Side-chain changes in a nanobody against a GNAT family N-acetyltransferase

The surface that this nanobody covers on its target, a GNAT family N-acetyltransferase, is made largely of helices, along with nearby loops and a short stretch of strand. The structures and binding effects described here are all model predictions, and experiments might show something different.

The target, which may be one domain of a longer protein, has this sequence: MSDMEIRDDRAGGRLEAFAGDEVVGHIEYFVLEAPERALVPVHTIVEPEHEGKGIAGSLARELYGIAAREGVVVAPLCPYVVKWAARHPEEAPAADPELLGAAAEWLKTHPGRF

The starting nanobody has this sequence: QVQLQESGGGLVQAGGSLRLSCATSTHLRNIYFMAWFRQAPGKEREFVAVLDLSDGSADYANSVKNRFTISRDNAKNTVYLQMNSLKPEDTAVYYCAAISYYPGNGYPVAKYNWGQGTQVTVSS

Predicted starting complex, target first:
Amino acid sequence: MSDMEIRDDRAGGRLEAFAGDEVVGHIEYFVLEAPERALVPVHTIVEPEHEGKGIAGSLARELYGIAAREGVVVAPLCPYVVKWAARHPEEAPAADPELLGAAAEWLKTHPGRF
Amino acid sequence: QVQLQESGGGLVQAGGSLRLSCATSTHLRNIYFMAWFRQAPGKEREFVAVLDLSDGSADYANSVKNRFTISRDNAKNTVYLQMNSLKPEDTAVYYCAAISYYPGNGYPVAKYNWGQGTQVTVSS
Repeated sequence: MSDMEIRDDRAGGRLEAFAGDEVVGHIEYFVLEAPERALVPVHTIVEPEHEGKGIAGSLARELYGIAAREGVVVAPLCPYVVKWAARHPEEAPAADPELLGAAAEWLKTHPGRF
Repeated sequence: QVQLQESGGGLVQAGGSLRLSCATSTHLRNIYFMAWFRQAPGKEREFVAVLDLSDGSADYANSVKNRFTISRDNAKNTVYLQMNSLKPEDTAVYYCAAISYYPGNGYPVAKYNWGQGTQVTVSS
């Protein structure tokens, strides 16, 4: 795999990493509208045969890149993105505590969503 | 619910040192990350440091690298922030945070718990 492509399925709330035509990993997210607009990653998956290749980190970096280009923030709820953001503070601005609480509350009130 | 209590703030001259403590109501093994954030008047809360309690690795904001050190004492269920070579720009309320995970709808969901904060004032 000389090239990996990341595609944002905004309607489906999925950021997908491709190796050729194969999805090798993805981030599932939702968009929170209040108290401010945020991308909320909730689940990060990399196919087992592709682990250890930096795919999850590339997905996290692209998610923050998308948020920056759209003028919105990221409020991470999935363990991988939380850890990745902590290790990359210049690329991953911290979310406001009130926003993180709102994201968690939204997820709790929409249990069938993910 | 994890309860957090910060202590150790105060007034210090530039170039001085302080050690902040964050005592938790639970064993540190039940927490994934412990972090410090700070907020100066009129500014947004910013990341300072994080400790991954599973492997002991730490990460820091660039503005505090090589001056601040996060550490832990598992026996006391306490995390520390050693702050050396303090500058007036470090003046802020410092908050500790615990990031734990609970079962969500089929996967772990981050839960953030915050302390009430401790004031650090660095005089020039």

Residues are numbered sequentially along each chain, without an antibody numbering scheme. Every change is in the binder, and each mutant is built from, and compared with, the best design so far.

The first mutant makes three changes in the CDR3 loop: Tyr107 to Phe, Pro108 to Leu and Tyr112 to Ile. Tyr107 lies against the target's Val42, His43 and Phe114, and Pro108 against its Pro79. Tyr112 hydrogen-bonds to the backbone of target Pro76 and rests on target Leu100. Predicted affinity decreases. No reliable bound structure emerges, so the loss cannot be traced to one change, and the starting design stays.

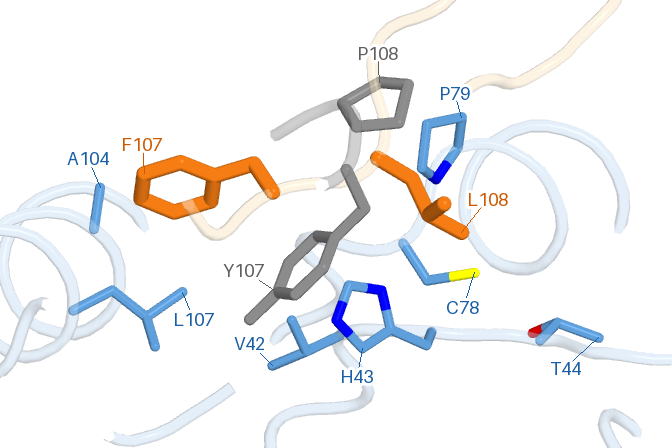
Tyr107 to Phe and Pro108 to Leu near target Val42, His43 and Pro79, with old side chains in gray, new ones in orange and target residues in blue. Here and below, any dashes link polar atoms that lie close in one sampled model; the text follows the consensus of the predictions, so the two can differ.

The second mutant has only Tyr112 to Ile, replacing the side chain that reaches target Pro76 and Leu100. It is expected to be a weaker binder and is set aside. The binding position is again uncertain, but this time one change is responsible. Isoleucine is shorter and has no hydroxyl, so it probably cannot replace the tyrosine's combination of packing and hydrogen bonding.

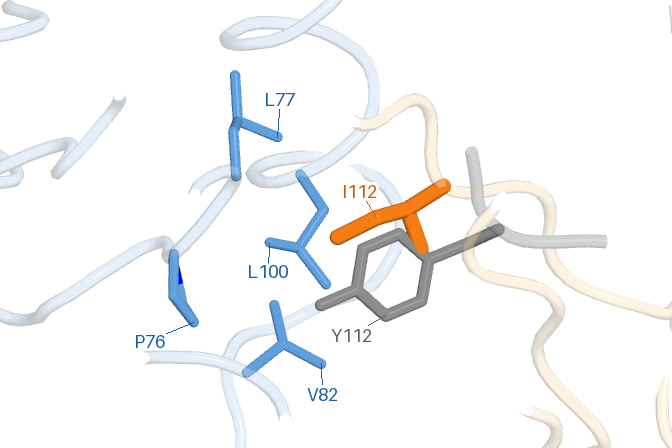
Tyr112 to Ile beside target Pro76, Leu77, Val82 and Leu100.

The third mutant pairs Tyr102 to Leu, at a CDR3 residue that only grazes target Lys108, with Tyr112 to Arg, at the contact with target Pro76 and Leu100. The pair is predicted to weaken binding and is dropped. There is no dependable structure to inspect. A charged arginine may suit these nonpolar neighbors poorly, although the leucine could also contribute.

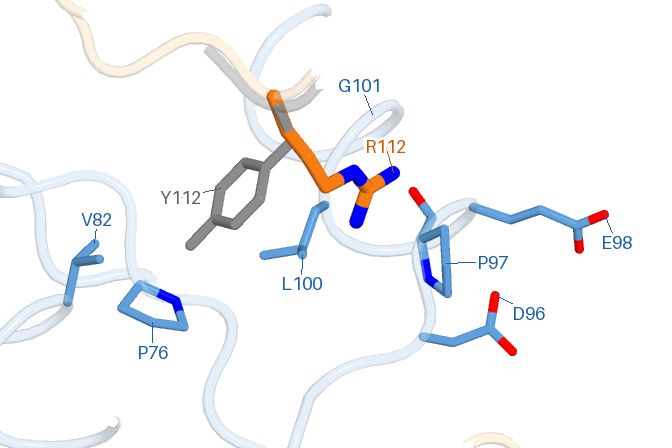
Tyr112 to Arg, laid onto the earlier design's pose, near target Pro76, Val82 and Leu100.

The fourth mutant changes Tyr101 to Ser and Ala110 to Tyr, both in CDR3. Tyr101 touches target Pro79, while Ala110 sits against target Leu77 and forms a backbone-to-backbone hydrogen bond with it. Predicted binding is reduced, and neither change is kept. The complex cannot be modelled with confidence. A large ring may not fit where the backbones approach so closely, and serine offers Pro79 little to rest on.

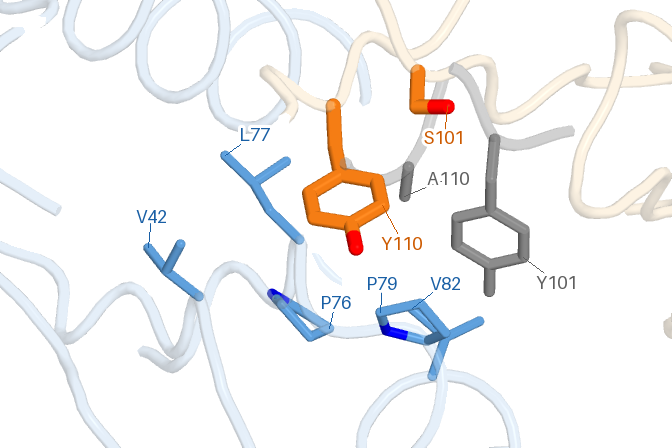
Ala110 to Tyr and Tyr101 to Ser near target Pro76, Leu77 and Pro79.

The fifth mutant combines Tyr101 to Gly, Asn105 to Ser and Tyr112 to His. The tyrosines contact target Pro79 and the Pro76 and Leu100 site, respectively, and Asn105, also in CDR3, hydrogen-bonds to the backbone of target Phe114. The combination is predicted to be harmful and is discarded. Its placement on the target is unclear. Each side chain becomes smaller, so several contacts may be lost at once.

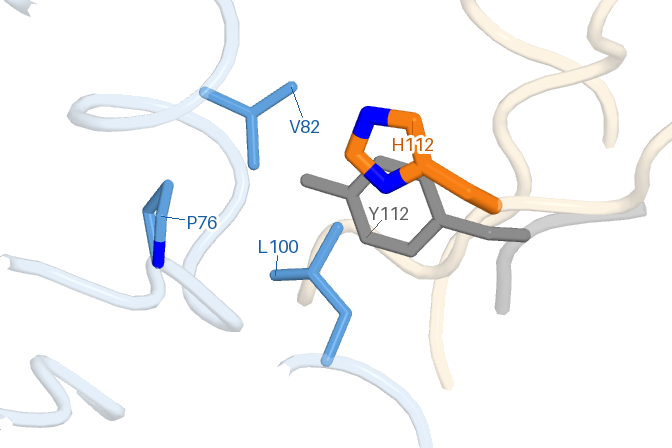
Tyr112 to His, laid onto the earlier design's pose, beside target Pro76, Val82 and Leu100.

The sixth mutant has Phe33 to Leu, Asn105 to Met and Tyr112 to Arg. Phe33, in CDR1, lies on target Val82 and Lys83, and the other two residues make the hydrogen bonds to the target backbone just described. Predicted affinity decreases, so the starting design remains. No trustworthy structure is obtained. Methionine cannot reproduce the asparagine's hydrogen bond, and arginine may fit poorly against target Leu100, but their effects are not separated.

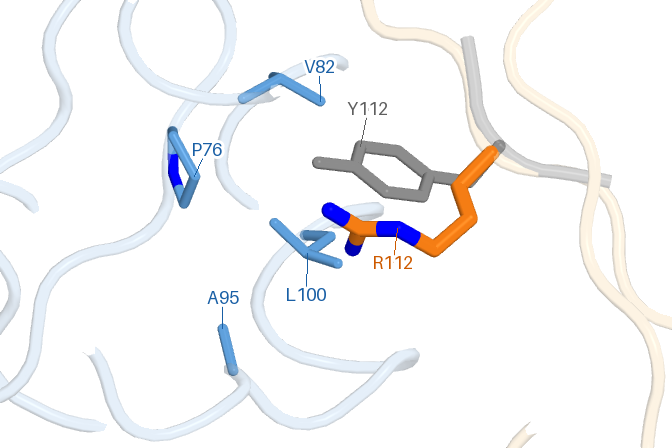
Tyr112 to Arg, laid onto the earlier design's pose, near target Pro76, Val82, Ala95 and Leu100.

The seventh mutant makes Phe33 to Leu alone, at the contact with target Val82 and Lys83. Predicted binding is improved, and this becomes the best design so far. Leu33 keeps the contact with Lys83, while the binder's Ile99 and Tyr112 now reach Val82. The smaller side chain may let CDR3 settle closer to this helix, apparently outweighing a lost salt bridge between binder Asp55 and Lys83. A useful change can thus be hidden in an unfavorable combination.

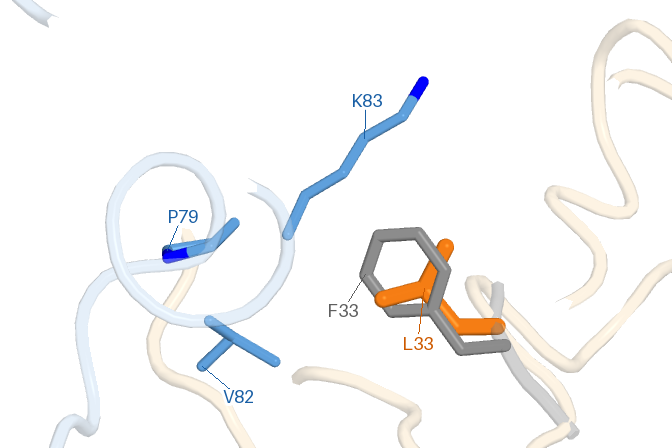
Phe33 to Leu beside target Pro79, Val82 and Lys83.

The eighth mutant changes Pro108 to Phe, where the proline lies against target Pro79. This is predicted to weaken binding greatly, and the proline stays. Phe108 only brushes the target's Val42, Leu77 and Pro79, and it does not suffice that binder Tyr32 now touches target Lys83 and Asp55 regains its salt bridge. Proline probably provides both a compact fit and a backbone constraint that shapes the loop.

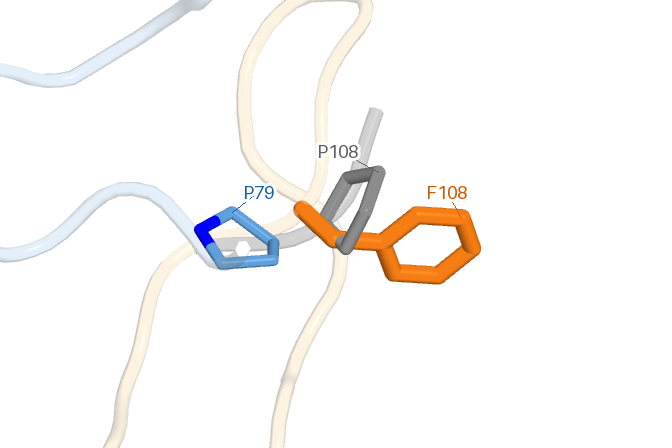
Pro108 to Phe beside target Pro79.

The ninth mutant has Gly104 to Val and Val109 to Ile in CDR3. Gly104 makes no lasting contact, and Val109 touches target Leu77 and Leu107. This is expected to be a stronger binder, and both changes are carried forward. Val104 reaches target Leu107, and Ile109 keeps both leucine contacts. Elsewhere in the binder, Tyr32 meets target Lys83 and Asn62 gains packing and a backbone hydrogen bond with target Glu90, while Tyr112 leaves target Val82. Fuller nonpolar coverage of the leucines is a plausible reason, though the shares of the two changes are unknown.

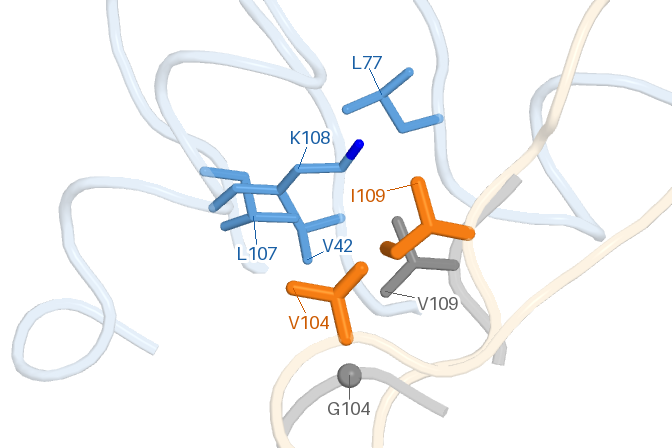
Val109 to Ile and Gly104 to Val near target Val42, Leu77, Leu107 and Lys108.

The tenth mutant combines Asp52 to Glu, Pro108 to Gly and Tyr112 to Phe. Asp52, in CDR2, forms a salt bridge with target Lys83, Pro108 touches target Pro79, and Tyr112 holds target Pro76 and Leu100. Predicted binding is reduced, and none is retained. Glu52 pairs with both Lys83 and Arg87 of the target, and binder residues 104 and 105 gain contacts around target Lys108. However, Gly108 hardly reaches the target, and Phe112 lies on Val82 and Leu100 without the hydrogen bond. Binder Ala110 and Asn62 also lose contacts. The missing hydroxyl and a looser loop may outweigh the added charge pairing.

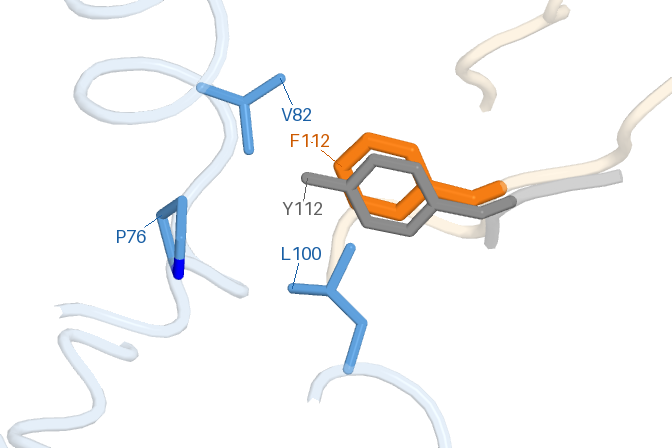
Tyr112 to Phe beside target Pro76, Val82 and Leu100.

The eleventh mutant has Asn105 to Glu, Tyr107 to Arg and Tyr112 to Gly. At this stage Asn105 only skims target Leu107, Pro111 and Phe114, Tyr107 lies on target His43 and Phe114, and Tyr112 keeps its Pro76 and Leu100 contacts. Predicted affinity decreases sharply, and the mutant is discarded. It has no convincing binding position. Losing both aromatic side chains while adding charges near largely nonpolar residues is a likely cause.

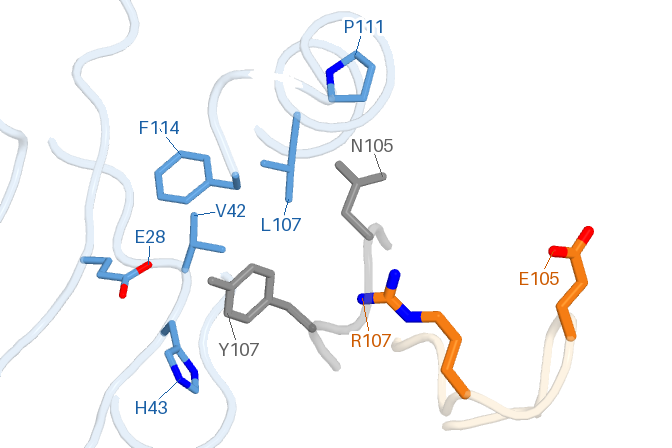
Tyr107 to Arg and Asn105 to Glu, laid onto the earlier design's pose, near target Val42, His43, Leu107 and Phe114.

The twelfth mutant changes Asn30 to Ser and Tyr32 to Trp in CDR1. Asn30 has no stable contact, and Tyr32 touches target Lys83. The pair is predicted to strengthen binding and joins the best design so far. Trp32 spreads across the target's Pro79, Val82 and Lys83, while Ser30 remains out of contact and binder Tyr107 loses target Phe114. The broader ring probably covers this helix face better, although the tryptophan is not tested alone.

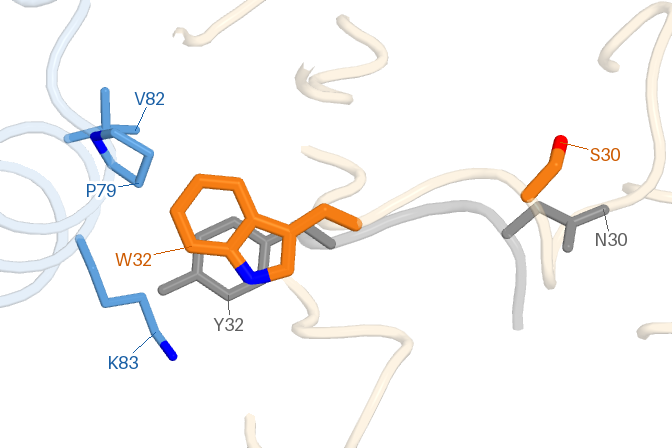
Tyr32 to Trp and Asn30 to Ser near target Pro79, Val82 and Lys83.

The thirteenth mutant has Ser100 to Leu and Tyr101 to Glu, at CDR3 positions with no persistent target contact in the best design so far. It is expected to be a much weaker binder and is not kept. Neither new side chain engages the target, and the nanobody docks differently. The contacts do not explain the loss, which may come from an altered loop shape.

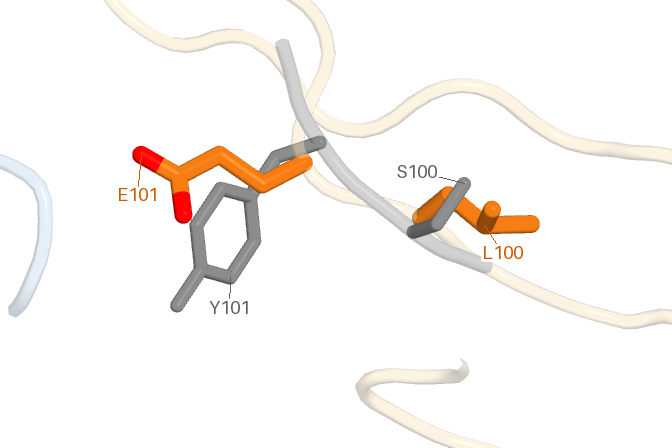
Tyr101 to Glu and Ser100 to Leu, with the old binder laid onto the new pose and no target residue close enough to draw.

The fourteenth mutant combines Tyr101 to Glu, Asn105 to Gly and Tyr107 to Ile. Tyr101 is out of contact, Asn105 hydrogen-bonds to the backbone of target Phe114, and Tyr107 touches target His43. Predicted affinity increases, and all three changes are carried forward. Glu101 lies against target Pro79, Gly105 gives up the hydrogen bond, and Ile107 reaches both His43 and Phe114. A branched side chain may fit that site well, perhaps helped by a flexible glycine nearby. Glu101 is evidently acceptable here, which casts suspicion on Ser100 to Leu in the previous mutant.

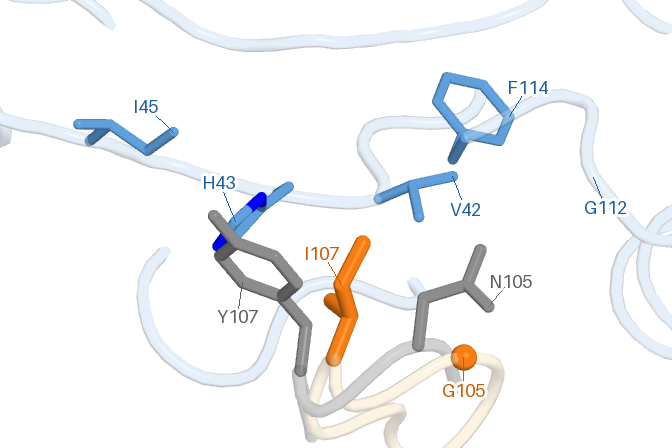
Tyr107 to Ile and Asn105 to Gly near target Val42, His43 and Phe114.

The fifteenth mutant has Asp55 to Gly and Ile107 to Val. Asp55, in CDR2, now has no regular contact, and Ile107 touches target His43 and Phe114. Predicted binding is strongly reduced, so both changes are dropped. Val107 keeps His43 but loses Phe114, and Gly55 stays out of contact. Valine may be too short, though removing a negative charge from the loop facing target Lys83 and Arg87 could matter too.

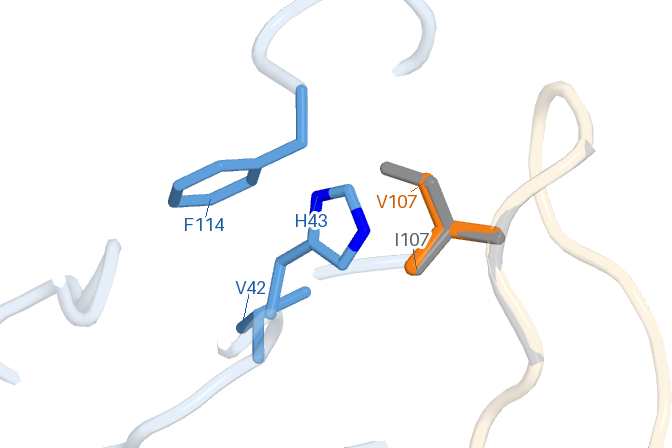
Ile107 to Val beside target Val42, His43 and Phe114.

The sixteenth mutant changes Val104 to Ile and Tyr112 to Glu. Val104 now only grazes target Leu107, while Tyr112 still holds target Pro76 and Leu100. The pair is predicted to be very harmful and is set aside. Ile104 reaches target Ala104, Leu107 and Lys108, but Glu112 makes no lasting contact and the binder shifts. Its Leu33 and Asp59 gain contacts, whereas its framework residues Phe37, Arg45 and Phe47 lose target Ala94, Pro97 and Ala86, respectively. This suggests that Tyr112 helps position the whole nanobody.

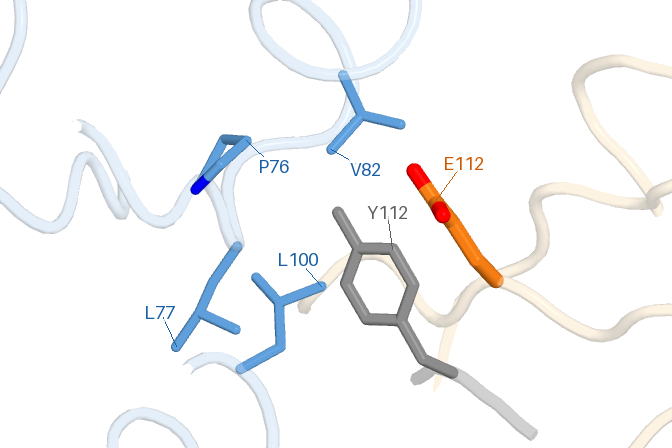
Tyr112 to Glu beside target Pro76, Leu77, Val82 and Leu100.

The seventeenth mutant has only Tyr102 to His, at a residue with no steady hold on the target. Predicted affinity decreases greatly, and the tyrosine stays. No reliable complex results, and the contacts offer no explanation. Tyr102 may support the shape of CDR3, so a residue without target contacts is not necessarily free to change.

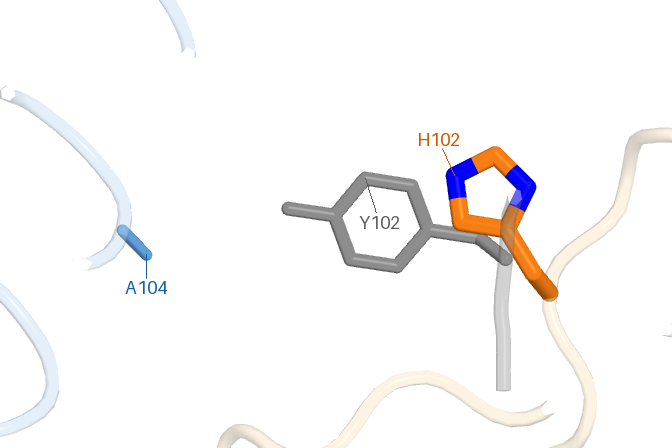
Tyr102 to His, laid onto the earlier design's pose, near target Ala104.

The eighteenth mutant combines Leu33 to Phe with Asp59 to Gly. Leu33 now lightly touches target Val82 and Lys83, and Asp59, in CDR2, lies against target Arg87. This is expected to be a far weaker binder and is discarded. Phe33 contacts target Lys83, Ala86 and Arg87, and binder Ser57 gains a hydrogen bond to Arg87, but Gly59 scarcely reaches it. The binder's Glu101 and Ile107 lose target Pro79 and His43. The larger ring may hold CDR3 away, consistent with the seventh mutant, and losing an acid beside Arg87 may add to the cost.

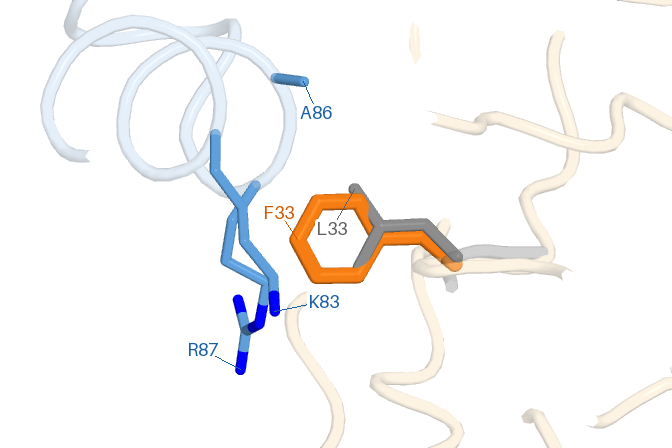
Leu33 to Phe, with the old binder laid onto the new pose, beside target Lys83, Ala86 and Arg87.

The nineteenth mutant has Ile107 to Phe and Ile109 to Tyr. Ile107 touches target His43 and Phe114, and Ile109 sits among target Val42, Leu77 and Leu107. The changes are predicted to weaken binding severely and are not kept. The nanobody binds in a different position, with Phe107 against target Leu77, Ala104, Leu107 and Lys108, and Tyr109 against target Leu100. The original site probably cannot take both rings, although position 107 accommodates a tyrosine in earlier designs.

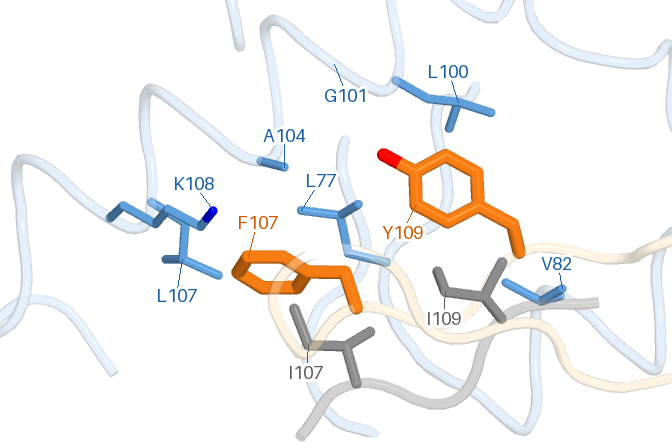
Ile107 to Phe and Ile109 to Tyr, with the old binder laid onto the new pose, near target Leu77, Leu100, Ala104 and Leu107.

The best design overall is the fourteenth mutant, which is expected to be a much stronger binder than the start and has a confidently modelled interface. It carries Asn30 to Ser, Tyr32 to Trp, Phe33 to Leu, Tyr101 to Glu, Gly104 to Val, Asn105 to Gly, Tyr107 to Ile and Val109 to Ile.

Its sequence is: QVQLQESGGGLVQAGGSLRLSCATSTHLRSIWLMAWFRQAPGKEREFVAVLDLSDGSADYANSVKNRFTISRDNAKNTVYLQMNSLKPEDTAVYYCAAISEYPVGGIPIAKYNWGQGTQVTVSS

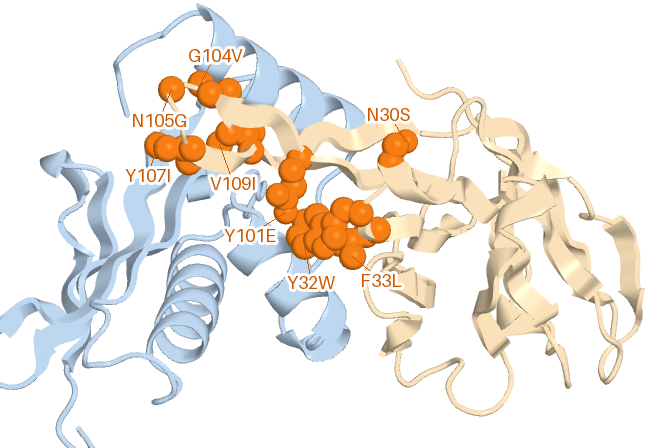
The whole final complex, with the target in pale blue, the binder in pale orange and the side chains that differ from the start as orange spheres.

Against this target, the predictions favor closely fitted nonpolar side chains, held in place by backbone hydrogen bonds. In the binder's CDR3, Tyr112 supplies a ring for target Leu100 and a hydroxyl for the backbone of target Pro76, and every mutant that replaces it fares worse. The small Ala110 pairs with the backbone of target Leu77, and proline is preferred at 108. Isoleucine suits position 107, against target His43 and Phe114, and position 109, against target Val42, Leu77 and Leu107. In CDR1, the favored arrangement is a broad tryptophan at 32, covering target Pro79, Val82 and Lys83, beside a smaller leucine at 33.

Around this center, the predictions favor keeping the binder's acidic Asp52 and Asp59 opposite target Lys83 and Arg87, and the framework contacts of its Phe37, Arg45, Phe47, Asn62 and Trp114. They argue against large rings at binder positions 108 to 110 and against shortening Ile107, though only the ring at 108 is tested alone. They also advise caution at Ser100 and Tyr102, which may shape the binding loop while hardly contacting the target.